# Reading an antibody interface against a PqqD family chaperone

The starting design is an antibody Fv whose heavy chain lies mainly against the helices of a Paenibacillus lasso peptide biosynthesis PqqD family chaperone, while its light chain covers neighboring strands and loops.

Target sequence: MAANTAITSTDKIIQAQGGLVTDMDGEKVMMSITNGKYYSLGEVGSRIWELAASPVSMEDIVSALLQEYEVDPAACRTEVAMFLEQLRREGLIHVAPAERL

Starting design: VH: QVQLVQSGAEVKKTGSSVKVSCKASGYIFPIFQVHWVRQAPGQALEWMGHFRLRSGDAKYNDKFKGRVTLTVDRSMSTAYMELSSLRSEDTAMYYCKTKDLSTAYWGQGTMVTVSS VL: DIVMTQSPDSLAVSLGERATINCKSSQSLFSEKNNLEGLTWYQQKPGQPPKLLIYWASTRASGVPDRFSGSGSGTDFTLTISSLQAEDVAVYYCQNLYSTPRTFGQGTKVEIK

A model of the two together, with the target as the first chain:
Amino acid sequence: MAANTAITSTDKIIQAQGGLVTDMDGEKVMMSITNGKYYSLGEVGSRIWELAASPVSMEDIVSALLQEYEVDPAACRTEVAMFLEQLRREGLIHVAPAERL
Amino acid sequence: QVQLVQSGAEVKKTGSSVKVSCKASGYIFPIFQVHWVRQAPGQALEWMGHFRLRSGDAKYNDKFKGRVTLTVDRSMSTAYMELSSLRSEDTAMYYCKTKDLSTAYWGQGTMVTVSS
Amino acid sequence: DIVMTQSPDSLAVSLGERATINCKSSQSLFSEKNNLEGLTWYQQKPGQPPKLLIYWASTRASGVPDRFSGSGSGTDFTLTISSLQAEDVAVYYCQNLYSTPRTFGQGTKVEIK
């Protein structure tokens, strides 16, 4: 089910179909029609999700967040990777090698 | 795994201020979405507010009438809640919490006791 | 502010029996725009911080046993424990996520009969 191979910095990431994101007075929520579940995204998570609306690499996601936020680059890379693995595990994103996109 | 570790218990006099810290175990993203909740002894939970990084504003419960200030320190991976002009009814356990996709993480709580 | 009222204030249930907790809000928690119910349930055991059980009225949080379920809509919501276990003795709170302030119900204490 979940891939055992870590997402590489150049893999392309895109939102899977069937996820609907909405805002309820500052609470970001995603409904997955496919999973029949609701998810909380949080402030940074919702931004990562937005960036994955079109094919994007983990490297580019990190670059965007570093420009938008004043955060430690190593922590940012680590936590982006962790969040993307959570999304992949839930089937909320698709991951493909860069050359195949 | 995210762990939220809060500062220790405080004993304060009425009219003073308290600042409670909430450290996110070396992770930084969780502190940008921390909510603060308190619970007076034997009472219900009470939402105090939450910090919002992107919008640049915090949302507060108007009950506190501007006595609450929520901040973050990125270099320490720590969120702070400061409550000023303390009253005896502010005696409570103060919690920070954050969420990920399908669960929530709570700090262990900080007991603040306010006496005259 | 949305007032959250739970009933009963306390409940004694035999092991293996069904426990039912109600939460009523002073305003609808249904967002037509989002097609969601802005309601969350927590469990709090003595001396511990609260634990997330159910969010958006009916979605179980990760690691929460199947015996916990949430239902309801609008202003009337229910938390059900289908077969009470010893470890379920706690105080249960509903919370409004529809709007700020994110008000809580007063809590319902569940005990073993």

H: and L: mark the binder's heavy and light chains, each numbered sequentially; unprefixed residues belong to the target. All structures and outcomes here are model predictions, untested by experiment.

CDR-H1 grips the helical face around Glu79, and H:Leu101 in CDR-H3 nestles among Tyr39, Phe83, Gln86 and Leu87. The light chain rests on Met24, Val29 and Tyr38 and hydrogen-bonds to Asp25. Each mutant is compared with the baseline, the best design so far.

## 1. H:Tyr27 and L:Thr59

Think of H:tyrosine 27 to serine with L:threonine 59 to proline as a predicted downgrade to binding. The CDR-H1 tyrosine lies against Glu79 and Met82, whereas serine offers just a hydrogen bond to Glu79. In CDR-L2, both threonine and proline merely graze Tyr38. Lost ring packing is a plausible cost, though paired swaps cannot be judged separately.

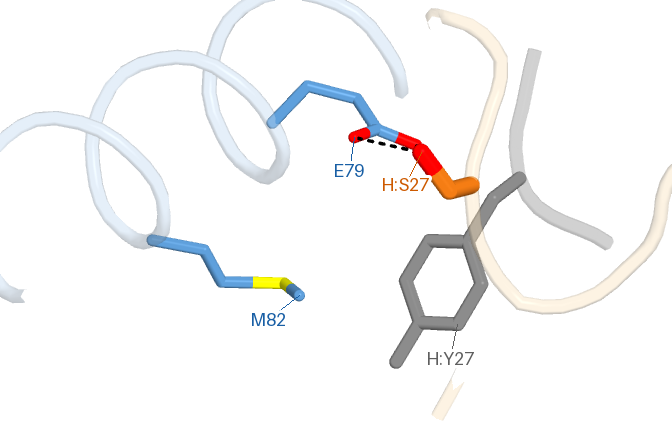
H:tyrosine 27 to serine near Glu79 and Met82, with the old side chain gray, the new one orange and target residues blue. Each close-up shows one of several predicted models, with close polar atoms joined by dashes; the discussion ignores those that don't recur across predictions.

## 2. H:Phe29 and L:Leu36

This mutant carries H:phenylalanine 29 to tyrosine and L:leucine 36 to methionine; predicted binding is greatly diminished. Phenylalanine fills a pocket of Val44, Leu65, Cys76, Glu79 and Val80, but tyrosine only brushes Glu79. Its hydroxyl probably suits that greasy space poorly. The CDR-L1 methionine keeps leucine's partners.

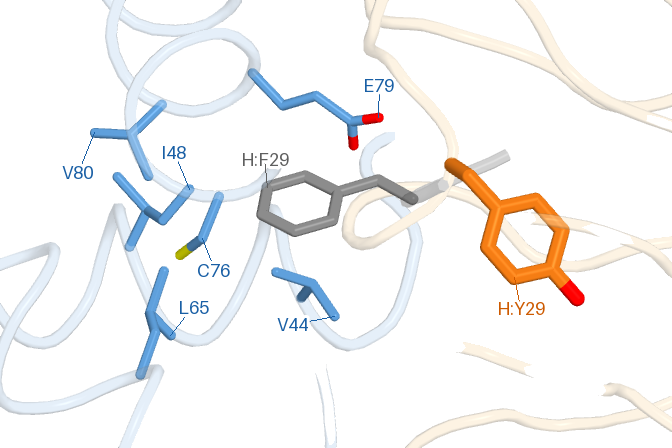
H:phenylalanine 29 to tyrosine beside Val44, Leu65, Cys76, Glu79 and Val80.

## 3. H:Ile28 and H:Gln33

Swapping H:isoleucine 28 to threonine and H:glutamine 33 to tyrosine weakens modelled binding. Threonine trades packing on Val71 for another hydrogen bond to Glu79. Tyrosine abandons glutamine's bond to the Glu43 backbone and reaches Gly26 and Glu27. H:Leu53 and H:Leu101 also lose some packing, which the new polar contacts may not repay.

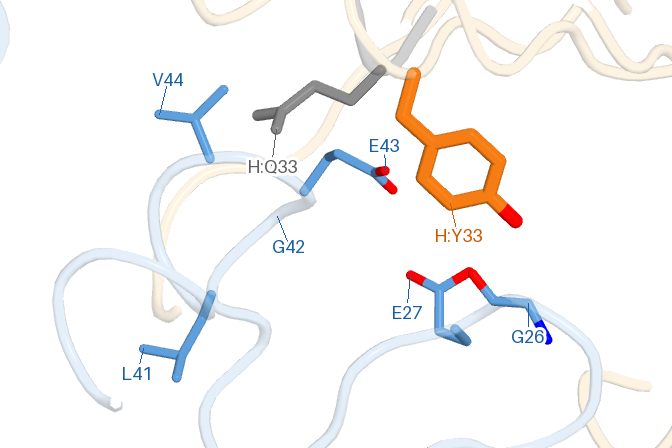
H:glutamine 33 to tyrosine near Gly26, Glu27 and Glu43.

## 4. H:Lys99 and L:Thr100

In this binder, H:lysine 99 to glutamate with L:threonine 100 to serine reduces predicted binding. The CDR-H3 lysine forms a salt bridge with Glu27 and touches Ser40. Glutamate instead puts a negative charge beside Glu27, so repulsion is a likely cause. The CDR-L3 serine retains threonine's hydrogen bonds to Asp25.

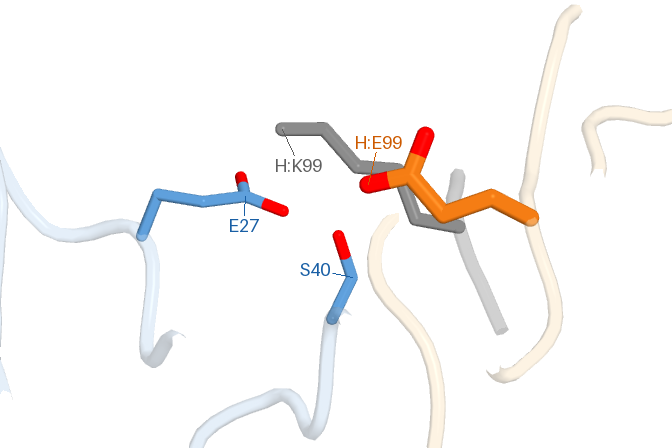
H:lysine 99 to glutamate with Glu27 and Ser40.

## 5. H:Phe29 and H:Arg54

After H:phenylalanine 29 to leucine and H:arginine 54 to alanine, computed binding is worse than the baseline's. Leucine reaches Val44 and Glu79 but misses Leu65, Cys76 and Val80, apparently underfilling the pocket. In CDR-H2, alanine rests on Glu43 and Tyr69, giving up arginine's salt bridge with Glu50 but also its like-charge encounter with Arg47.

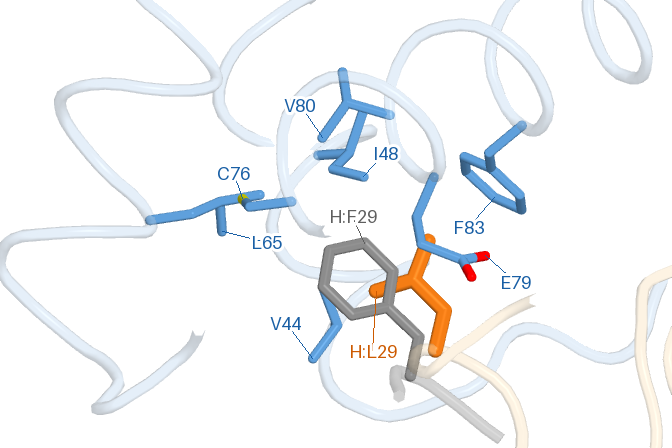
H:phenylalanine 29 to leucine among Val44, Leu65, Cys76, Glu79 and Val80.

## 6. H:Phe32 and H:Gln33

As far as predicted binding goes, H:phenylalanine 32 to asparagine with H:glutamine 33 to arginine is detrimental. Position 32 leaves hydrophobic Val71 for Gly42. Arginine loses the Glu43 backbone bond and lies against Gly26. Glycines offer little surface, so these look like poor trades.

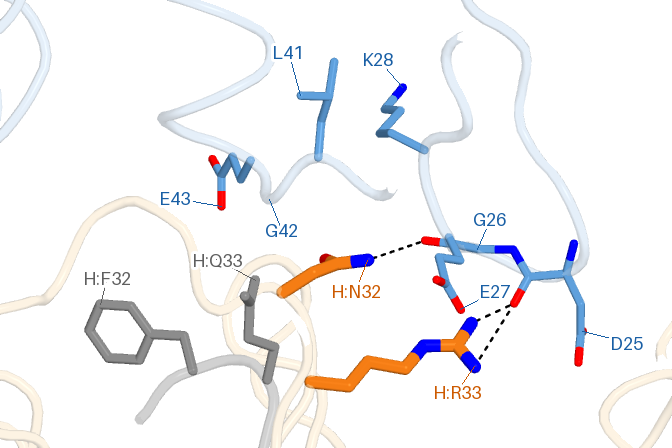
H:phenylalanine 32 to asparagine and H:glutamine 33 to arginine near Gly26, Gly42 and Glu43, with the old binder overlaid on the new pose.

## 7. H:Pro30 and L:Leu36

Think of H:proline 30 to isoleucine with L:leucine 36 to isoleucine as a predicted upgrade. Proline hardly meets Glu79, whereas isoleucine packs against Val44, Val71, Ala75, Cys76 and Glu79. It also makes a backbone hydrogen bond to Glu79, something proline's nitrogen cannot donate. L:Ile36 still touches Met24, Val29 and Tyr38, so the heavy-chain swap is the likelier contributor. Both enter the baseline.

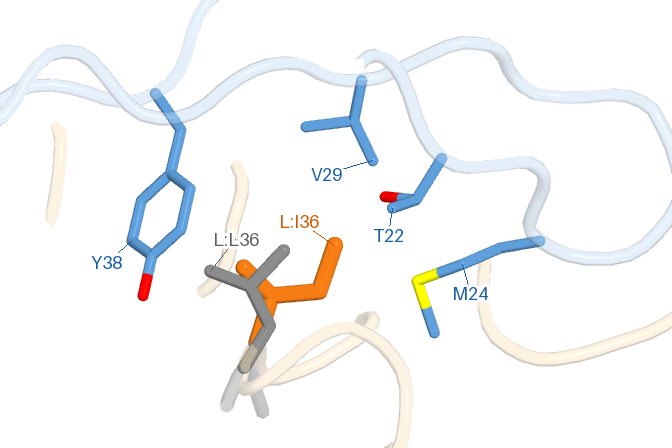
L:leucine 36 to isoleucine against Thr22, Met24, Val29 and Tyr38.

## 8. H:Ile31 and L:Trp56

This mutant carries H:isoleucine 31 to valine and L:tryptophan 56 to serine; modelled binding is diminished. Valine keeps Glu79 and Phe83 and adds a backbone bond to Glu79, but loses Val44. In CDR-L2, serine retains Tyr38 while surrendering tryptophan's packing on Met24 and Val29 and its hydrogen bond to Ser40. Both smaller residues probably leave hydrophobic surface uncovered.

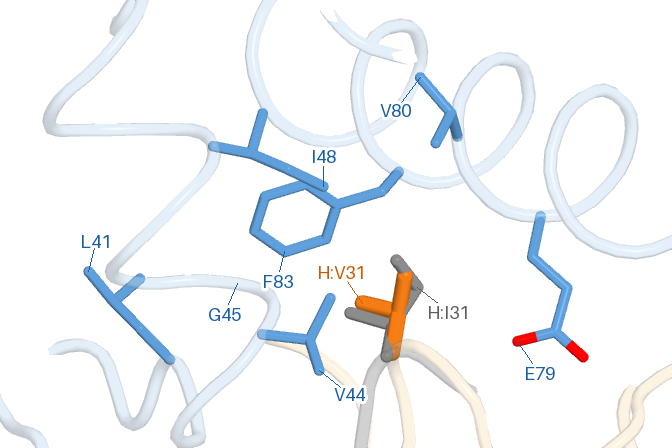
H:isoleucine 31 to valine near Val44, Glu79 and Phe83.

## 9. L:Thr100 and L:Arg102

Swapping L:threonine 100 to alanine and L:arginine 102 to isoleucine weakens predicted binding. Alanine keeps only the backbone bond to Asp25. Isoleucine makes no lasting contact, whereas arginine bonds to the backbones of Met24 and Asp25. This acidic turn appears to need hydrogen-bond donors, which neither new side chain supplies.

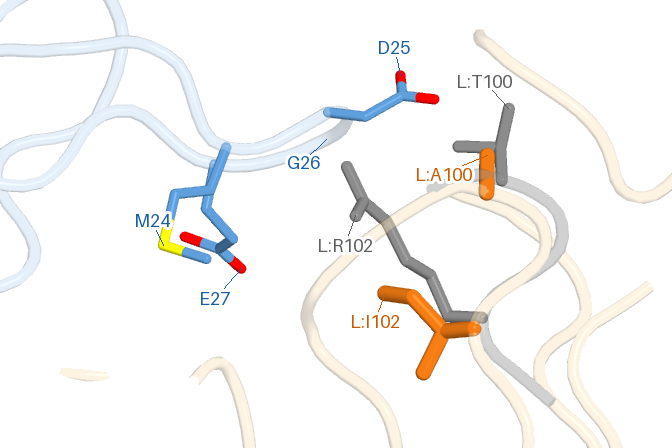
L:threonine 100 to alanine and L:arginine 102 to isoleucine beside Met24, Asp25, Gly26 and Glu27.

## 10. H:Arg54 and L:Thr59

In this binder, H:arginine 54 to alanine with L:threonine 59 to asparagine boosts computed binding. Alanine keeps Tyr69 but releases Glu43. Asparagine retains threonine's contact with Lys37, adds packing on Tyr38 and bonds to its backbone, a natural job for an amide beside a strand. That may explain the gain. Alanine 54 also appears in mutant 5, so its own effect remains unclear. Both swaps carry forward.

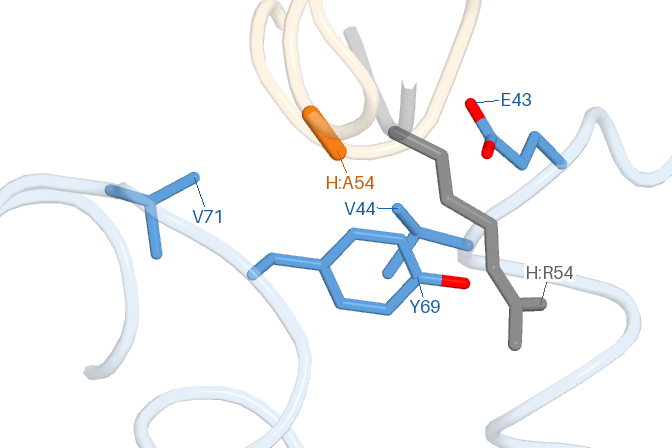
H:arginine 54 to alanine near Glu43 and Tyr69, with the old binder overlaid on the new pose.

## 11. H:Ile30 and H:Leu101

After H:isoleucine 30 to valine and H:leucine 101 to phenylalanine, predicted binding is far worse than the baseline's. Valine loses isoleucine's hold on Val71, Ala75, Cys76 and Glu79. Phenylalanine keeps leucine's partners and adds Leu41, Glu90 and a backbone bond to Ser40. The detachment at position 30 looks costly, although the larger ring could also be disturbing the fit.

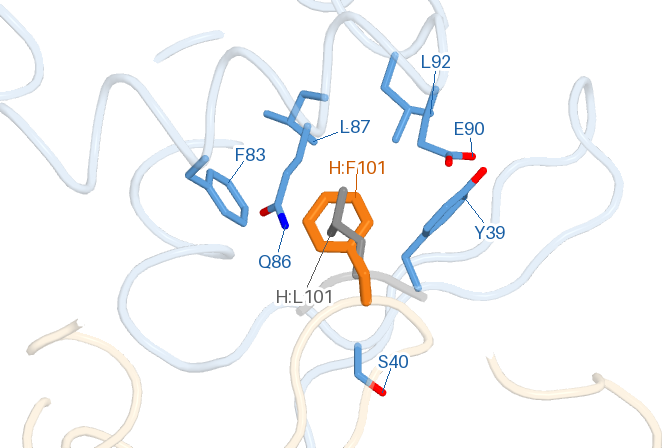
H:leucine 101 to phenylalanine among Tyr39, Phe83, Gln86, Leu87 and Glu90.

## 12. H:Ile28 and H:Lys99

As far as modelled binding goes, H:isoleucine 28 to threonine with H:lysine 99 to threonine is beneficial. H:Thr28 gives up Met82 and Phe83 but bonds to Glu79 through both backbone and hydroxyl. H:Thr99 loses the Glu27 salt bridge and the touch on Ser40, while CDR-L1 gains contacts with Val21 and Met31.

Threonine 28 also bonds to Glu79 in mutant 3, which fares worse, so those bonds guarantee nothing. At position 99, avoiding repulsion may matter more than keeping the salt bridge. Both swaps join the baseline.

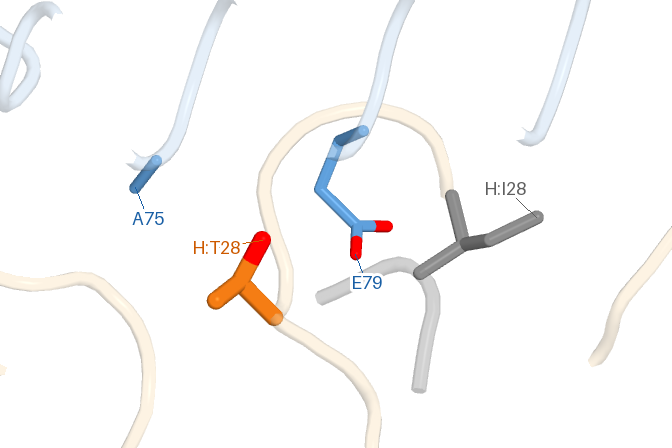
H:isoleucine 28 to threonine near Ala75 and Glu79, with the old binder overlaid on the new pose.

## 13. H:Ile31 and L:Glu32

Think of H:isoleucine 31 to tryptophan with L:glutamate 32 to serine as a large predicted downgrade. Tryptophan keeps Phe83, reaches Leu41 and bonds to Gln86, but leaves Glu79. H:Ile30 meanwhile loses Val71 and Ala75, suggesting that the bulky ring displaces the loop. Neither residue at L:32 holds the target.

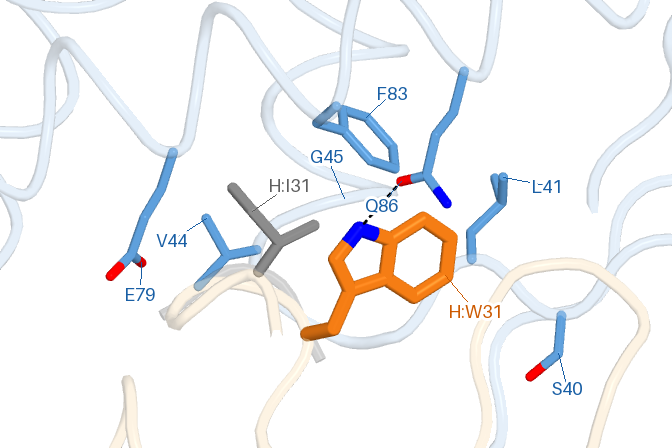
H:isoleucine 31 to tryptophan near Leu41, Glu79, Phe83 and Gln86.

## 14. H:Ile31 and H:Ser102

This mutant carries H:isoleucine 31 to tryptophan and H:serine 102 to threonine; predicted binding is sharply diminished. Tryptophan lies on Phe83 and Gln86, away from Glu79. H:Ile30 loses Val71, Ala75 and Cys76, with H:Phe29 taking over some of that surface. Threonine only skims Tyr39 and Glu90, where serine has no stable contact.

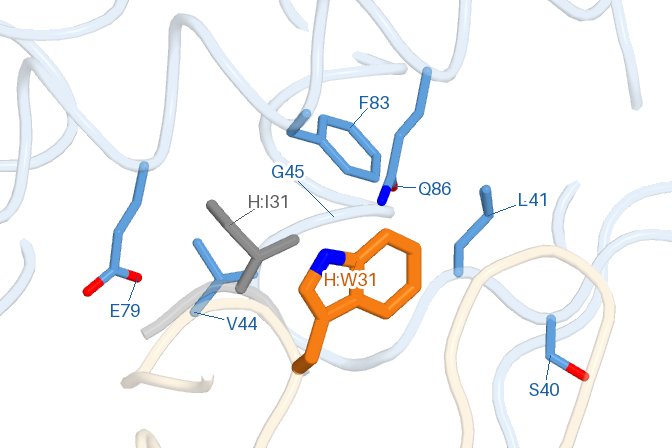
H:isoleucine 31 to tryptophan with Glu79, Phe83 and Gln86.

## 15. H:Ile31 and L:Thr100

Swapping H:isoleucine 31 to tryptophan and L:threonine 100 to serine greatly weakens computed binding. Tryptophan holds only Phe83, and H:Ile30 slips off Ala75 and Cys76. Serine loses threonine's packing on Asp25 but keeps its hydrogen bonds, which seems the milder disturbance.

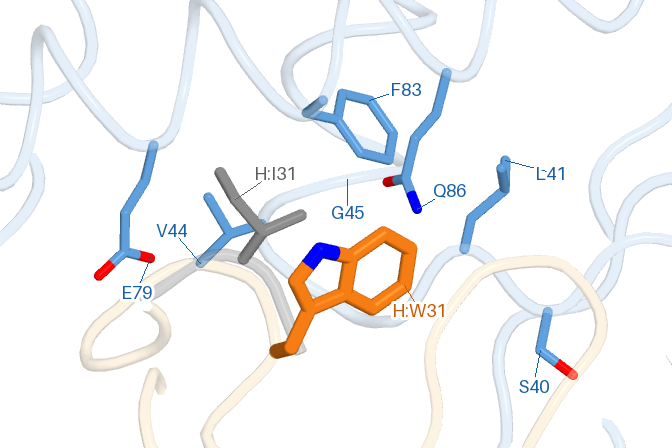
H:isoleucine 31 to tryptophan beside Val44, Glu79 and Phe83.

## 16. H:Ile31 and H:Gln33

In this binder, H:isoleucine 31 to tryptophan with H:glutamine 33 to asparagine steeply reduces predicted binding. Tryptophan again keeps only Phe83, while H:Ile30 loses Val71 and Ala75. Asparagine exchanges glutamine's packing on Glu43 for a hydrogen bond to Glu27. Large losses alongside four different companion swaps strongly suggest that tryptophan is too bulky here.

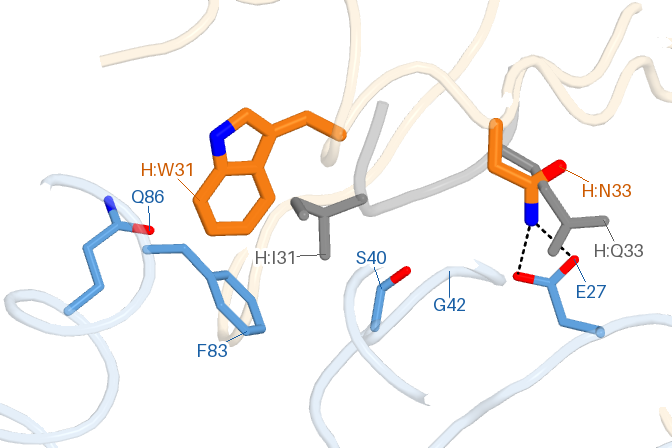
H:isoleucine 31 to tryptophan and H:glutamine 33 to asparagine near Glu27, Phe83 and Gln86, with the old binder overlaid on the new pose.

## The resulting design

Mutant 12 is the best overall, with a confidently modelled interface and far better predicted binding than the start. It carries H:Thr28, H:Ile30, H:Ala54, H:Thr99, L:Ile36 and L:Asn59.

Final design: VH: QVQLVQSGAEVKKTGSSVKVSCKASGYTFIIFQVHWVRQAPGQALEWMGHFRLASGDAKYNDKFKGRVTLTVDRSMSTAYMELSSLRSEDTAMYYCKTTDLSTAYWGQGTMVTVSS VL: DIVMTQSPDSLAVSLGERATINCKSSQSLFSEKNNIEGLTWYQQKPGQPPKLLIYWASNRASGVPDRFSGSGSGTDFTLTISSLQAEDVAVYYCQNLYSTPRTFGQGTKVEIK

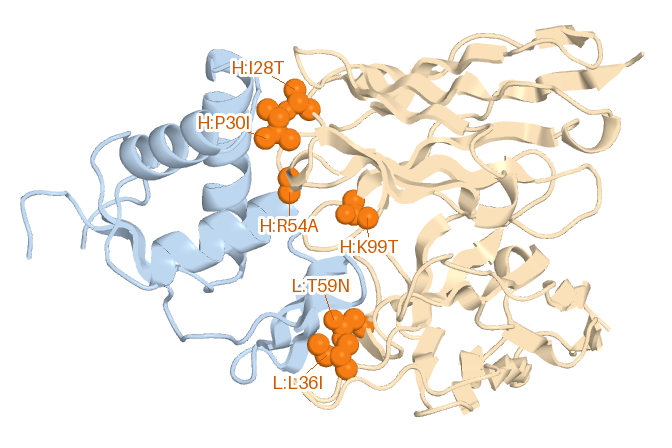
The whole final complex, with the target pale blue, the binder pale orange and side chains that differ from the start as orange spheres.

## What this target wants

On the helical face, the predictions favor closely fitted hydrophobic side chains: H:Ile30 against Val71, Ala75 and Cys76, H:Ile31 against Glu79 and Phe83, and H:Leu101 among Tyr39, Phe83 and Leu87. H:Thr28 supplies hydrogen bonds to Glu79, and phenylalanines are best retained at H:29 and H:32.

Across the strands, they favor broad packing from L:Trp56 and L:Ile36, with the L:Asn59 amide meeting the Tyr38 backbone. The Asp25 turn suits donors such as L:Thr100 and L:Arg102.

Although every swap comes paired with another, the predictions argue most clearly against tryptophan at H:31. They also discourage tyrosine at H:29, shrinking H:Ile30 or L:Trp56, placing a negative charge beside Glu27, and stripping the donors from CDR-L3.